Design review of a minibinder against a Planctomycetia DUF1398 domain-containing protein

Target sequence: MKRLMGITYKDWVVKFGLDPKKHYHSEDSKRGFSFFIETNEFLFIDEVLASINIYNFPAASNIPGFVFPVETGFEKLLAILAAEGIDWELYQEYSYEHWVVIKLLQQGLLYEFQFDFDDHTLKLQRVRLERDRDRI

Starting binder, 89 residues: RRRRRFRFFRRFDRRRRGSPGFRRRFRGFLAELRSAVAELKETNDAELALRFVQFLHERYGLPIEFVKILMRVLLIDNGGSLEVIEALR

In silico complex, binder last:
Amino acid sequence: MKRLMGITYKDWVVKFGLDPKKHYHSEDSKRGFSFFIETNEFLFIDEVLASINIYNFPAASNIPGFVFPVETGFEKLLAILAAEGIDWELYQEYSYEHWVVIKLLQQGLLYEFQFDFDDHTLKLQRVRLERDRDRI
Amino acid sequence: RRRRRFRFFRRFDRRRRGSPGFRRRFRGFLAELRSAVAELKETNDAELALRFVQFLHERYGLPIEFVKILMRVLLIDNGGSLEVIEALR
């Protein structure tokens, strides 16, 4: 996943044998569009892959280079990360009330959890990788 | 005629996060939570842990279970005692 950041749309569709006409423009479509694979989003800005947003966790295994644990339970995921030796931190920059984000330190992946008021647990809502802002 | 449903485009910058007031209060919560975890590492006091949970709940208006989850996670990450961690379940 991380080595895909900055790939051009043209090279990406060729590399993975995808239909180059299957993309969707956002409300800010002048510079950006998305390509969806089973609900999971590949966002291109100025024809370059800028972010990958994973919402459909069972389908995440179909994303090239995504080999990381997916568990919707917060404490179960952290136990798996520990068992696999994957370093993480509470990512304070994106965390706020009822929304907890952890960052995998080596991979740069953001796991985003929302507090579920019905069962009082943190539930995984999104796994995200964004292009490094300092290199825009 | 098919309407394309877009996920709302989110700019590369992070301007759409919560308001500055919510973020400042949450930073304050996290700072006090980390301080509580540090003290619990030193004391291994399960009753004190529950008092910290109640205090943070009341001060920041966060659900008790939310505070407990984060406290447990930070204790586990920092080598806190199992006795304190289990008291927070």
């Amino acid at each position: 996943m991380k080595r895909l950041m900055g790939i051009t749309y043209k090279d990406w569709v060729v590399k993975f044998g995808l239909d180059p006409k299957k993309h969707y423009h956002s409300e800010d479509s002048k510079r950006g569009f998305s390509f969806f694979i089973e609900t999971n989003e590949f966002l291109f800005i100025d024809e370059v892959l800028a972010s990958i947003n994973i919402y459909n966790f069972p389908a995440a295994s179909n994303i090239p280079g995504f080999v990381f644990p997916v568990e919707t339970g917060f404490e179960k995921l952290l136990a798996i990360l520990a068992a696999e030796g994957i370093d993480w931190e509470l990512y304070q920059e994106y965390s706020y009330e009822h929304w907890v984000v952890i960052k995998l330190l080596q991979q740069g992946l953001l796991y985003e959890f929302q507090f579920d008021f019905d069962d009082h647990t943190l539930k995984l809502q999104r796994v995200r990788l964004e292009r490094d802002r300092d290199r825009i | 005629r098919r309407r394309r449903r877009f996920r709302f485009f989110r700019r590369f910058d992070r301007r759409r996060r919560g308001s500055p007031g919510f973020r400042r209060r949450f930073r304050g919560f996290l700072a006090e939570l980390r301080s509580a975890v540090a003290e619990l590492k030193e004391t291994n006091d399960a009753e004190l842990a529950l008092r910290f949970v109640q205090f943070l709940h009341e001060r920041y208006g966060l659900p008790i279970e939310f505070v407990k989850i984060l406290m447990r996670v930070l204790l586990i990450d920092n080598g806190g005692s199992l006795e304190v961690i289990e008291a927070l379940r």

The site lay across strands of the target and their neighboring loops and helices. In the starting design, the binder's first helix ran along target L90 and Q92 to E97. Its third helix covered a largely hydrophobic surface formed by target F74, L78, W88, V100, F115 and L122. All structures here were computed, as was every judgment that binding rose, fell or held; nothing was measured.

Each variant was made from the best design so far, the incumbent, and compared with it. Substitutions always refer to the binder, and the residues they contact to the target.

The first variant was R4F/L30A/D77E. R4 had grazed target Y24, L30 had packed against L90 and Q92, and D77 had rested on W88. Predicted binding fell sharply, and the starting design stayed. No reliable pose emerged. Shortening L30 plausibly removed useful hydrophobic contact, but the substitutions could not be separated.

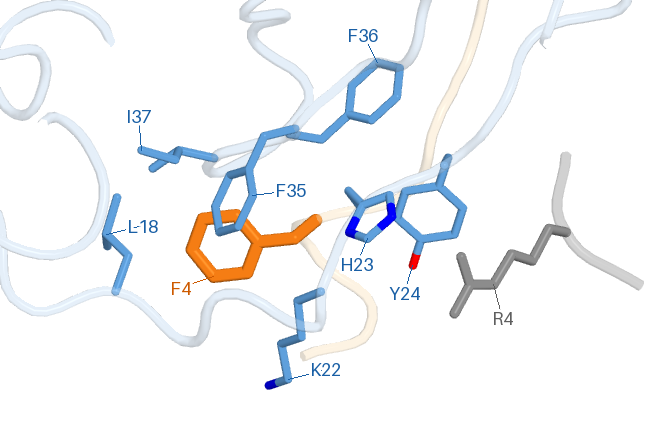
R4F near target Y24 and F36, overlaid on the earlier pose, with the old side chain gray, the new one orange and target residues blue. Only one of the repeated predictions is pictured each time, with dashes for its possible hydrogen bonds; a bond that most other predictions lack is treated as absent in the text.

F22R changed a first-helix residue that lay against target E97. The substitution was predicted to boost affinity, and it became the incumbent. R22 kept the packing and added a salt bridge to E97, while the binder shifted and its F9 reached target Y55. A positive charge probably suited this acidic neighbor better than a phenyl ring.

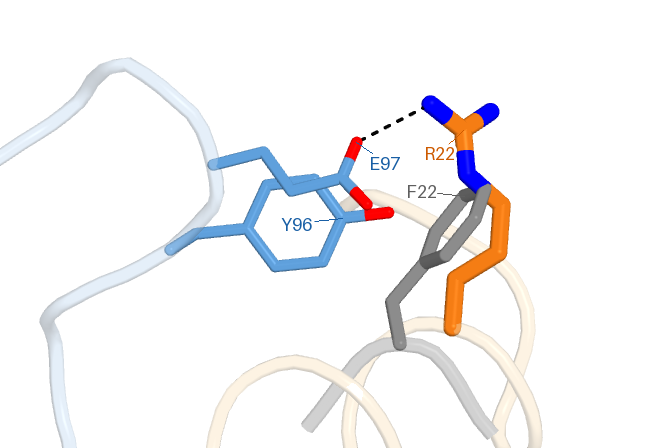
F22R beside target Y96 and E97.

In R10K/S19L/L30H, R10 had packed on target L43, S19 had no lasting contact, and L30 had touched L90 and Q92. The computed verdict was a badly impaired binder, which was dropped. K10 and L19 held no contact, and H30 kept Q92 but lost L90. In the altered pose, binder L74 reached L90, while F9 and R27 lost their partners. Both replacements of L30 had now accompanied large losses, suggesting that target L90 favored an aliphatic partner there.

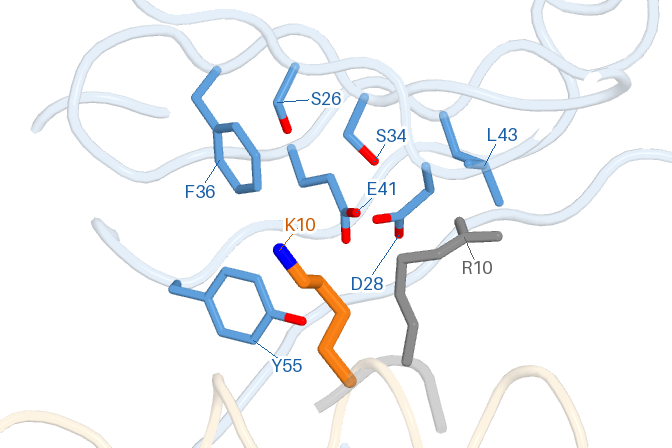
R10K with target F36, E41, L43 and Y55.

F6R/F9G/R23H/D77R came next. F6 had packed on target Y24 and F36, F9 on Y55 and D77 on W88, while R23 only brushed Y96. Predicted binding went up, and all four were carried forward. The pose moved, and R6 and G9 made no stable contact. H23 hydrogen-bonded to the backbone of E93 and S95 and packed on Y94 and Y96. R77 still lay on W88 and also bonded to its backbone. These helix contacts may have outweighed the lost loop packing, though no substitution could be credited alone.

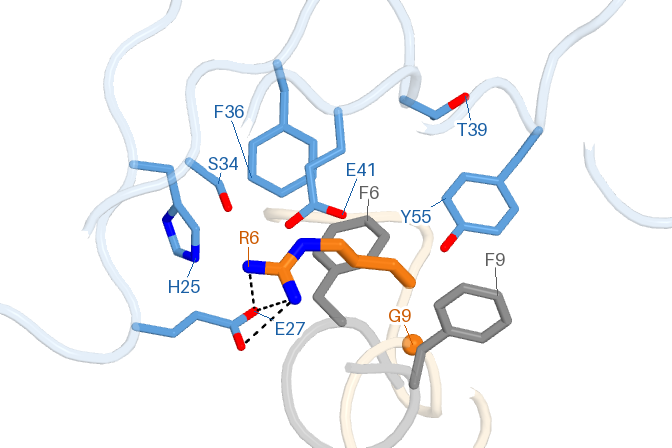
F6R and F9G with target H25, F36, E41 and Y55.

I69Y altered a third-helix residue that packed on target F74. It was predicted to compromise affinity severely and was rejected. The complex had no dependable pose. Since this was the only change, the loss belonged to position 69, where the space beside F74 was probably too tight for tyrosine.

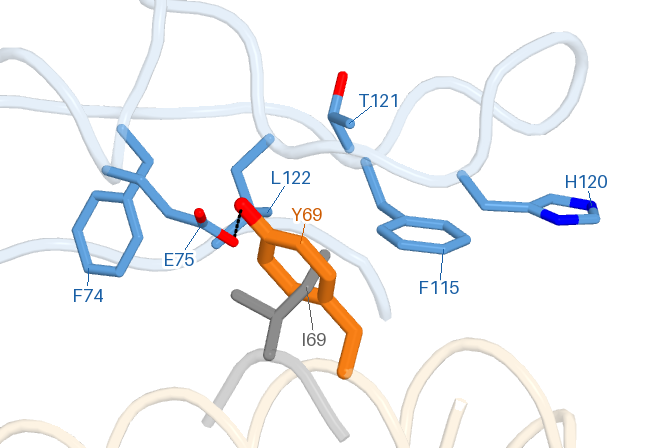
I69Y among target F74, E75, F115 and L122.

S19H changed a loop residue with no persistent target contact. The prediction was an equivalent binder, so the incumbent stood. The pose shifted, but H19 found no partner either, consistent with a position outside the interface.

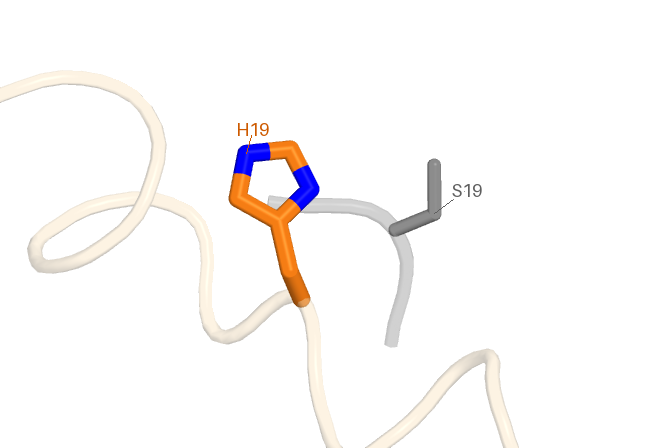
S19H, with no target residue near enough to be drawn.

F8S/F12Y/S19H replaced loop residues that all lacked lasting contacts. Predicted binding stayed about level, and the variant was not adopted. In a shifted pose Y12 packed on target Y55 and R126, while S8 and H19 remained free. The added packing brought no evident benefit.

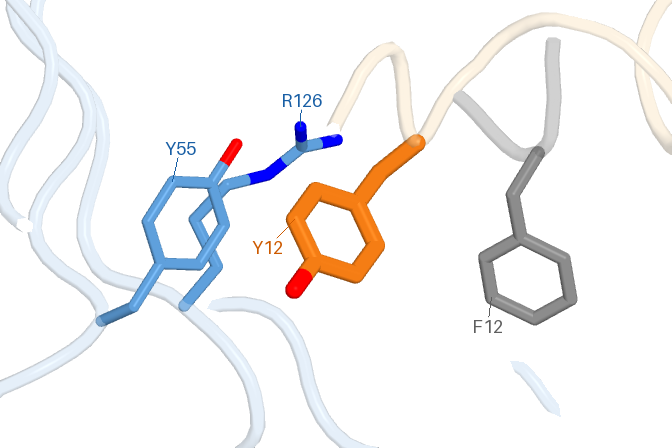
F12Y beside target Y55 and R126.

In R6M/R25K/F26Y/I69W, R6 had been unengaged and R25 had skimmed target E97. F26 had packed along S95, Y96 and E97, and I69 on F74. The set was predicted to cut affinity drastically and was discarded. No trustworthy pose was found. Tryptophan at 69 was the natural suspect, given the result with tyrosine, although F26Y could also have contributed.

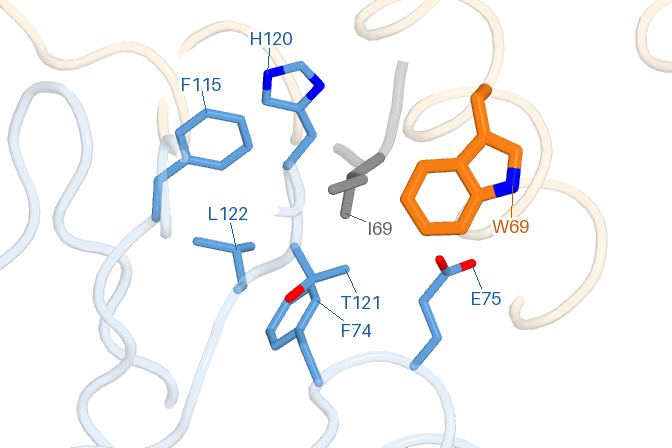
I69W overlaid on the earlier pose, near target F74, F115 and L122.

R27Q changed a first-helix residue resting on target Q92. The computed verdict was a comparable binder, and R27 was retained. Q27 preserved the packing and added a hydrogen bond to Q92. Such a bond may gain little because both amides can bond to water instead.

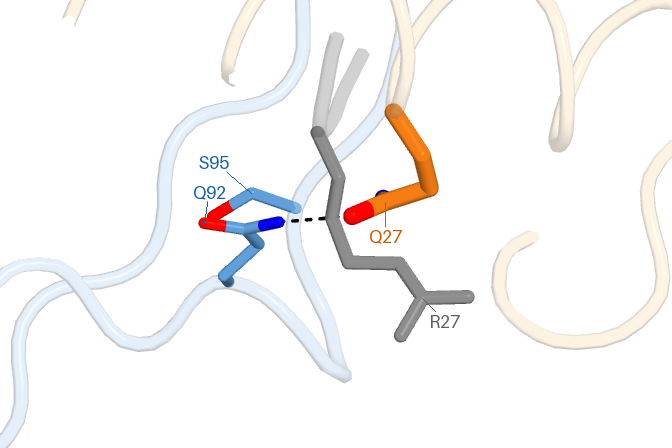
R27Q with target Q92 and S95.

F8S/G21S/P63A combined two positions lacking stable contacts with P63, which packed on target H98, F115 and F117 just before the third helix. Predicted binding rose, making this the incumbent. S8 and S21 stayed unengaged. With the pose adjusted, A63 kept F115 and formed a hydrogen bond from its backbone to H98. Replacing proline frees a backbone NH, which could explain the gain, but P63A was not tested alone.

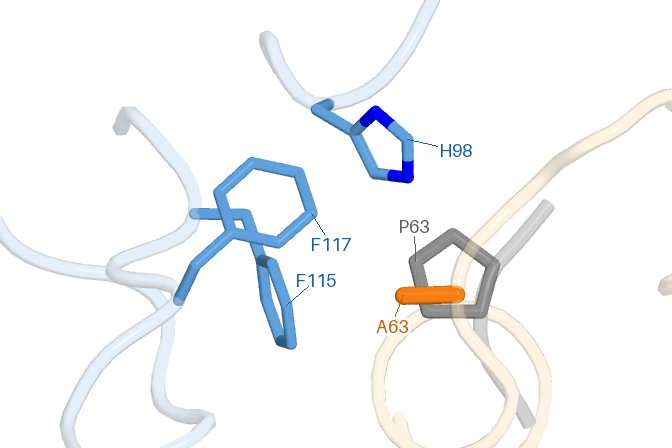
P63A with target H98, F115 and F117.

In R6P/R15H/R17F/I69L, R6 had grazed target E41, R15 had been free, R17 had sat near the like-charged R128, and I69 had packed on F74 and F115. The substitutions were predicted to weaken affinity and were not kept. P6 reached Y24, H15 brushed Y96 and F17 packed on Y94. L69 held F74 but traded F115 for T121 and L122. Binder A63 and E65 also lost F115, and F66 lost L122. Leucine's different branching may have unsettled this patch, outweighing any relief of charge repulsion.

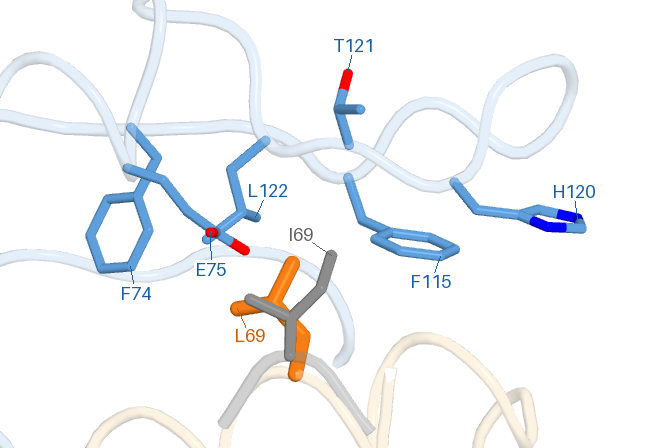
I69L among target F74, F115, T121 and L122.

R16Y/R34N/G61Y/F66Y followed. R16 had packed on target Y96, R34 had hydrogen-bonded to Q92, G61 had skimmed H98, and F66 had sat among H98, V100, F115 and L122. The prediction was an impaired binder, leaving the incumbent in place. The pose moved, Y16 and N34 lost contact, and Y61 still only skimmed H98. Y66 retained the packing and bonded to the backbone of Y96 and H98. Losing the contact at 16 or burying a hydroxyl at 66 might have been costly, but the cause remained open.

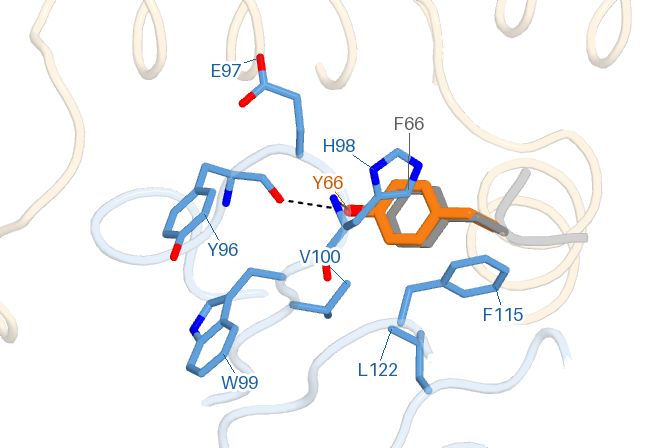
F66Y with target Y96, H98, V100, F115 and L122.

In F12Y/R27Q/V73A, F12 had packed on target Y55, R27 had lightly touched Q92 and E93, and V73 had contacted F74, L78 and W88. Predicted binding held roughly steady, and the incumbent stayed. Y12 only grazed L43, Q27 bonded to the side chain and backbone of Q92, and A73 kept only F74. As the pose shifted, binder R22 left Y96 and I69 gained T121 and L122, which perhaps helped offset the smaller side chain at 73.

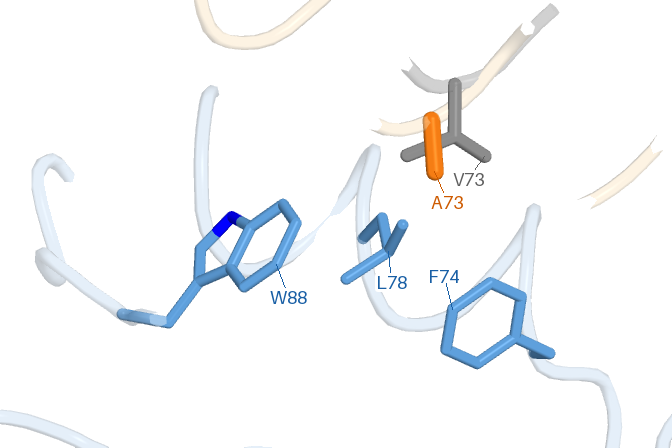
V73A facing target F74, L78 and W88.

G9T/F26Y/R72Y/R77W touched both binding helices. G9 had brushed target Y55, F26 had lain along S95 to E97, R72 had formed a salt bridge with E75, and R77 had packed on W88 and bonded to its backbone. The combination was predicted to reduce affinity greatly and was rejected. T9 was free, and Y26 kept only S95 while bonding to the W99 backbone. Y72 contacted E75 through packing and a hydrogen bond, and W77 moved to A82. Binder L74 gained L90, but R22 lost Y96, L30 lost L90 and R34 lost Q92. Disruption at both helices probably explained the size of the fall.

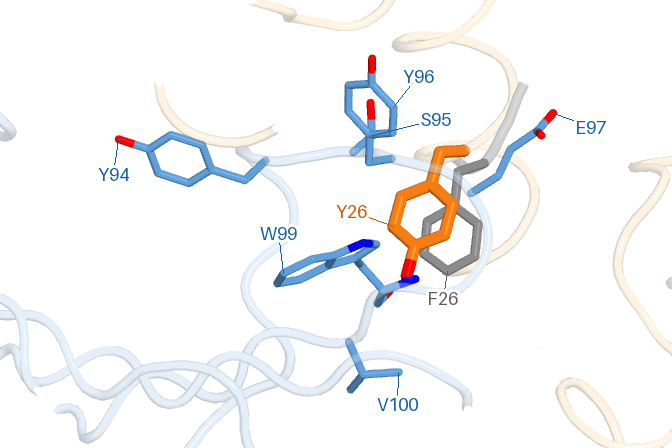
F26Y with target S95, Y96, E97 and W99.

In S8L/R16F/R22Y/R72H, S8 had been free, R16 and R22 had packed on target Y96, and R22 and R72 had formed salt bridges with E97 and E75. The computed verdict was a weaker binder, and it was set aside. In the new pose L8 reached T39 and I69 gained L122, but F16 lost contact and H72 hardly touched E75. Y22 packed on Y96 and E97 and bonded to the E97 backbone. Losing the salt bridges was the likely cost, in line with the earlier gain from F22R.

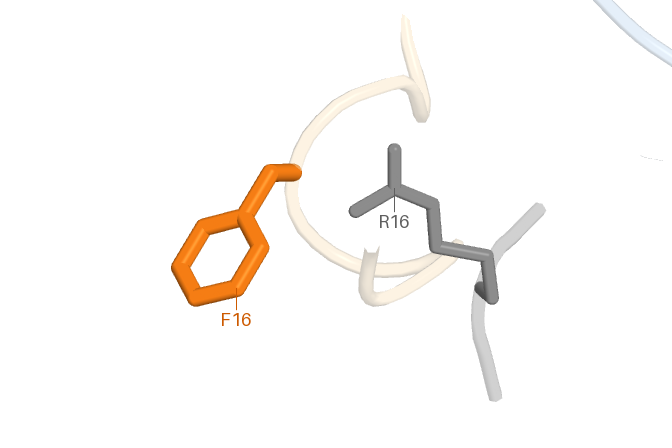
R16F, with the old binder overlaid on the new pose and no target residue close enough to draw.

F12Y/R15E/R34Q changed F12, which packed on target Y55, the unengaged R15, and R34, which bonded to Q92. Predicted binding was essentially unchanged, as was the incumbent. The pose shifted and none of the new residues held a contact, suggesting that the Y55 packing and the R34 bond were dispensable.

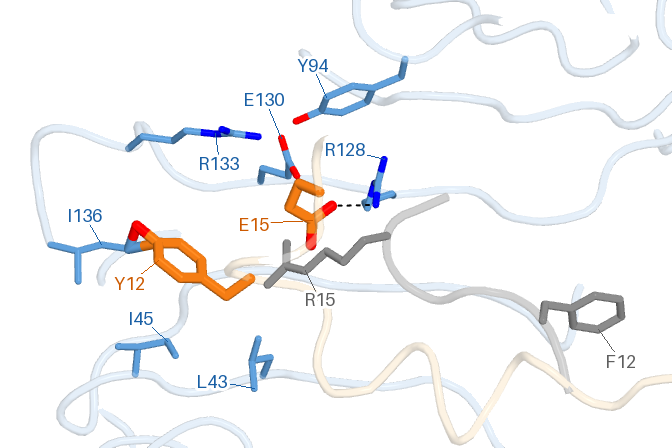
F12Y and R15E near target L43, Y94 and R128, with the old binder overlaid on the new pose.

In R4S/F12Y/V73A, R4 had grazed target E27, F12 had packed on Y55, and V73 on F74, L78 and W88. The set was predicted to spare affinity but was not adopted. S4 and Y12 were free, and A73 again kept only F74. Binder I69 gained T121 and L122, and L74 replaced L30 against L90. Repacking again seemed to accommodate the alanine.

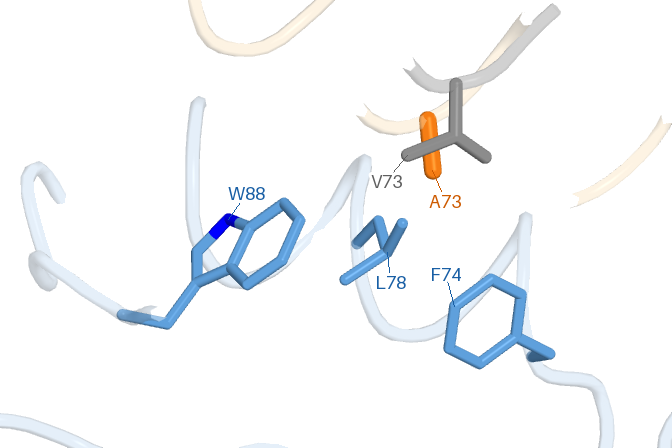
V73A beside target F74, L78 and W88.

In R17K/R34Q/L70E, R17 had been close to target R128, R34 had bonded to Q92, and L70 had packed on V100. The prediction was a severely impaired binder, which was discarded. No credible pose resulted. R34Q had been tolerated earlier and R17K preserved charge, so the likeliest cause was a carboxylate forced against the hydrophobic surface at V100.

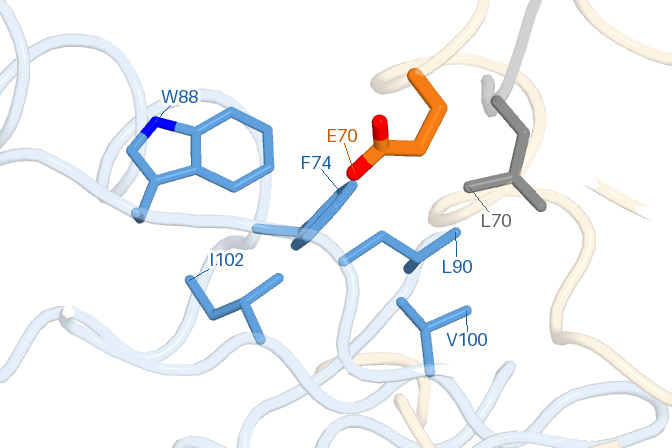
L70E overlaid on the earlier pose, among target F74, W88, L90, V100 and I102.

The best design overall was therefore the incumbent carrying F6R/F8S/F9G/G21S/F22R/R23H/P63A/D77R. Its predicted binding was far better than that of the start, and its interface was modelled with confidence.

Final sequence: RRRRRRRSGRRFDRRRRGSPSRHRRFRGFLAELRSAVAELKETNDAELALRFVQFLHERYGLAIEFVKILMRVLLIRNGGSLEVIEALR

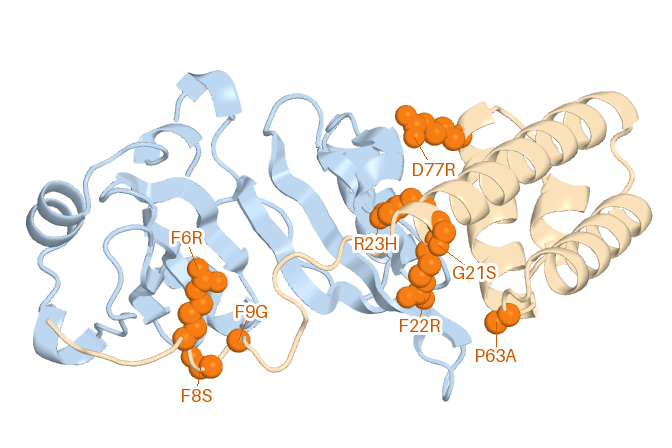
The final complex, with the target pale blue, the binder pale orange and side chains that differ from the start as orange spheres.

For this target, the predictions favored a closely fitted hydrophobic core, with binder F66, I69 and L70 against target F74, V100, F115 and L122. On the first helix they favored F26 along target S95 to E97 and L30 against L90. Around this core they favored arginines at 22 and 72 paired with target E97 and E75, and backbone-binding side chains in H23 and R77. Alanine at 63 allowed a further backbone bond to target H98. Of the adopted substitutions, only F22R was tested alone.

The predictions argued most directly against tyrosine at 69. Tryptophan or leucine at 69, glutamate at 70, tyrosine at 26 or 66, alanine or histidine at 30, and aromatic replacements at 16, 72 or 77 appeared only in poorer variants, though always with other changes. Binder positions 12, 19, 27, 34 and 73 tolerated some substitution, and extra contacts from the N-terminal loop brought no clear predicted gain.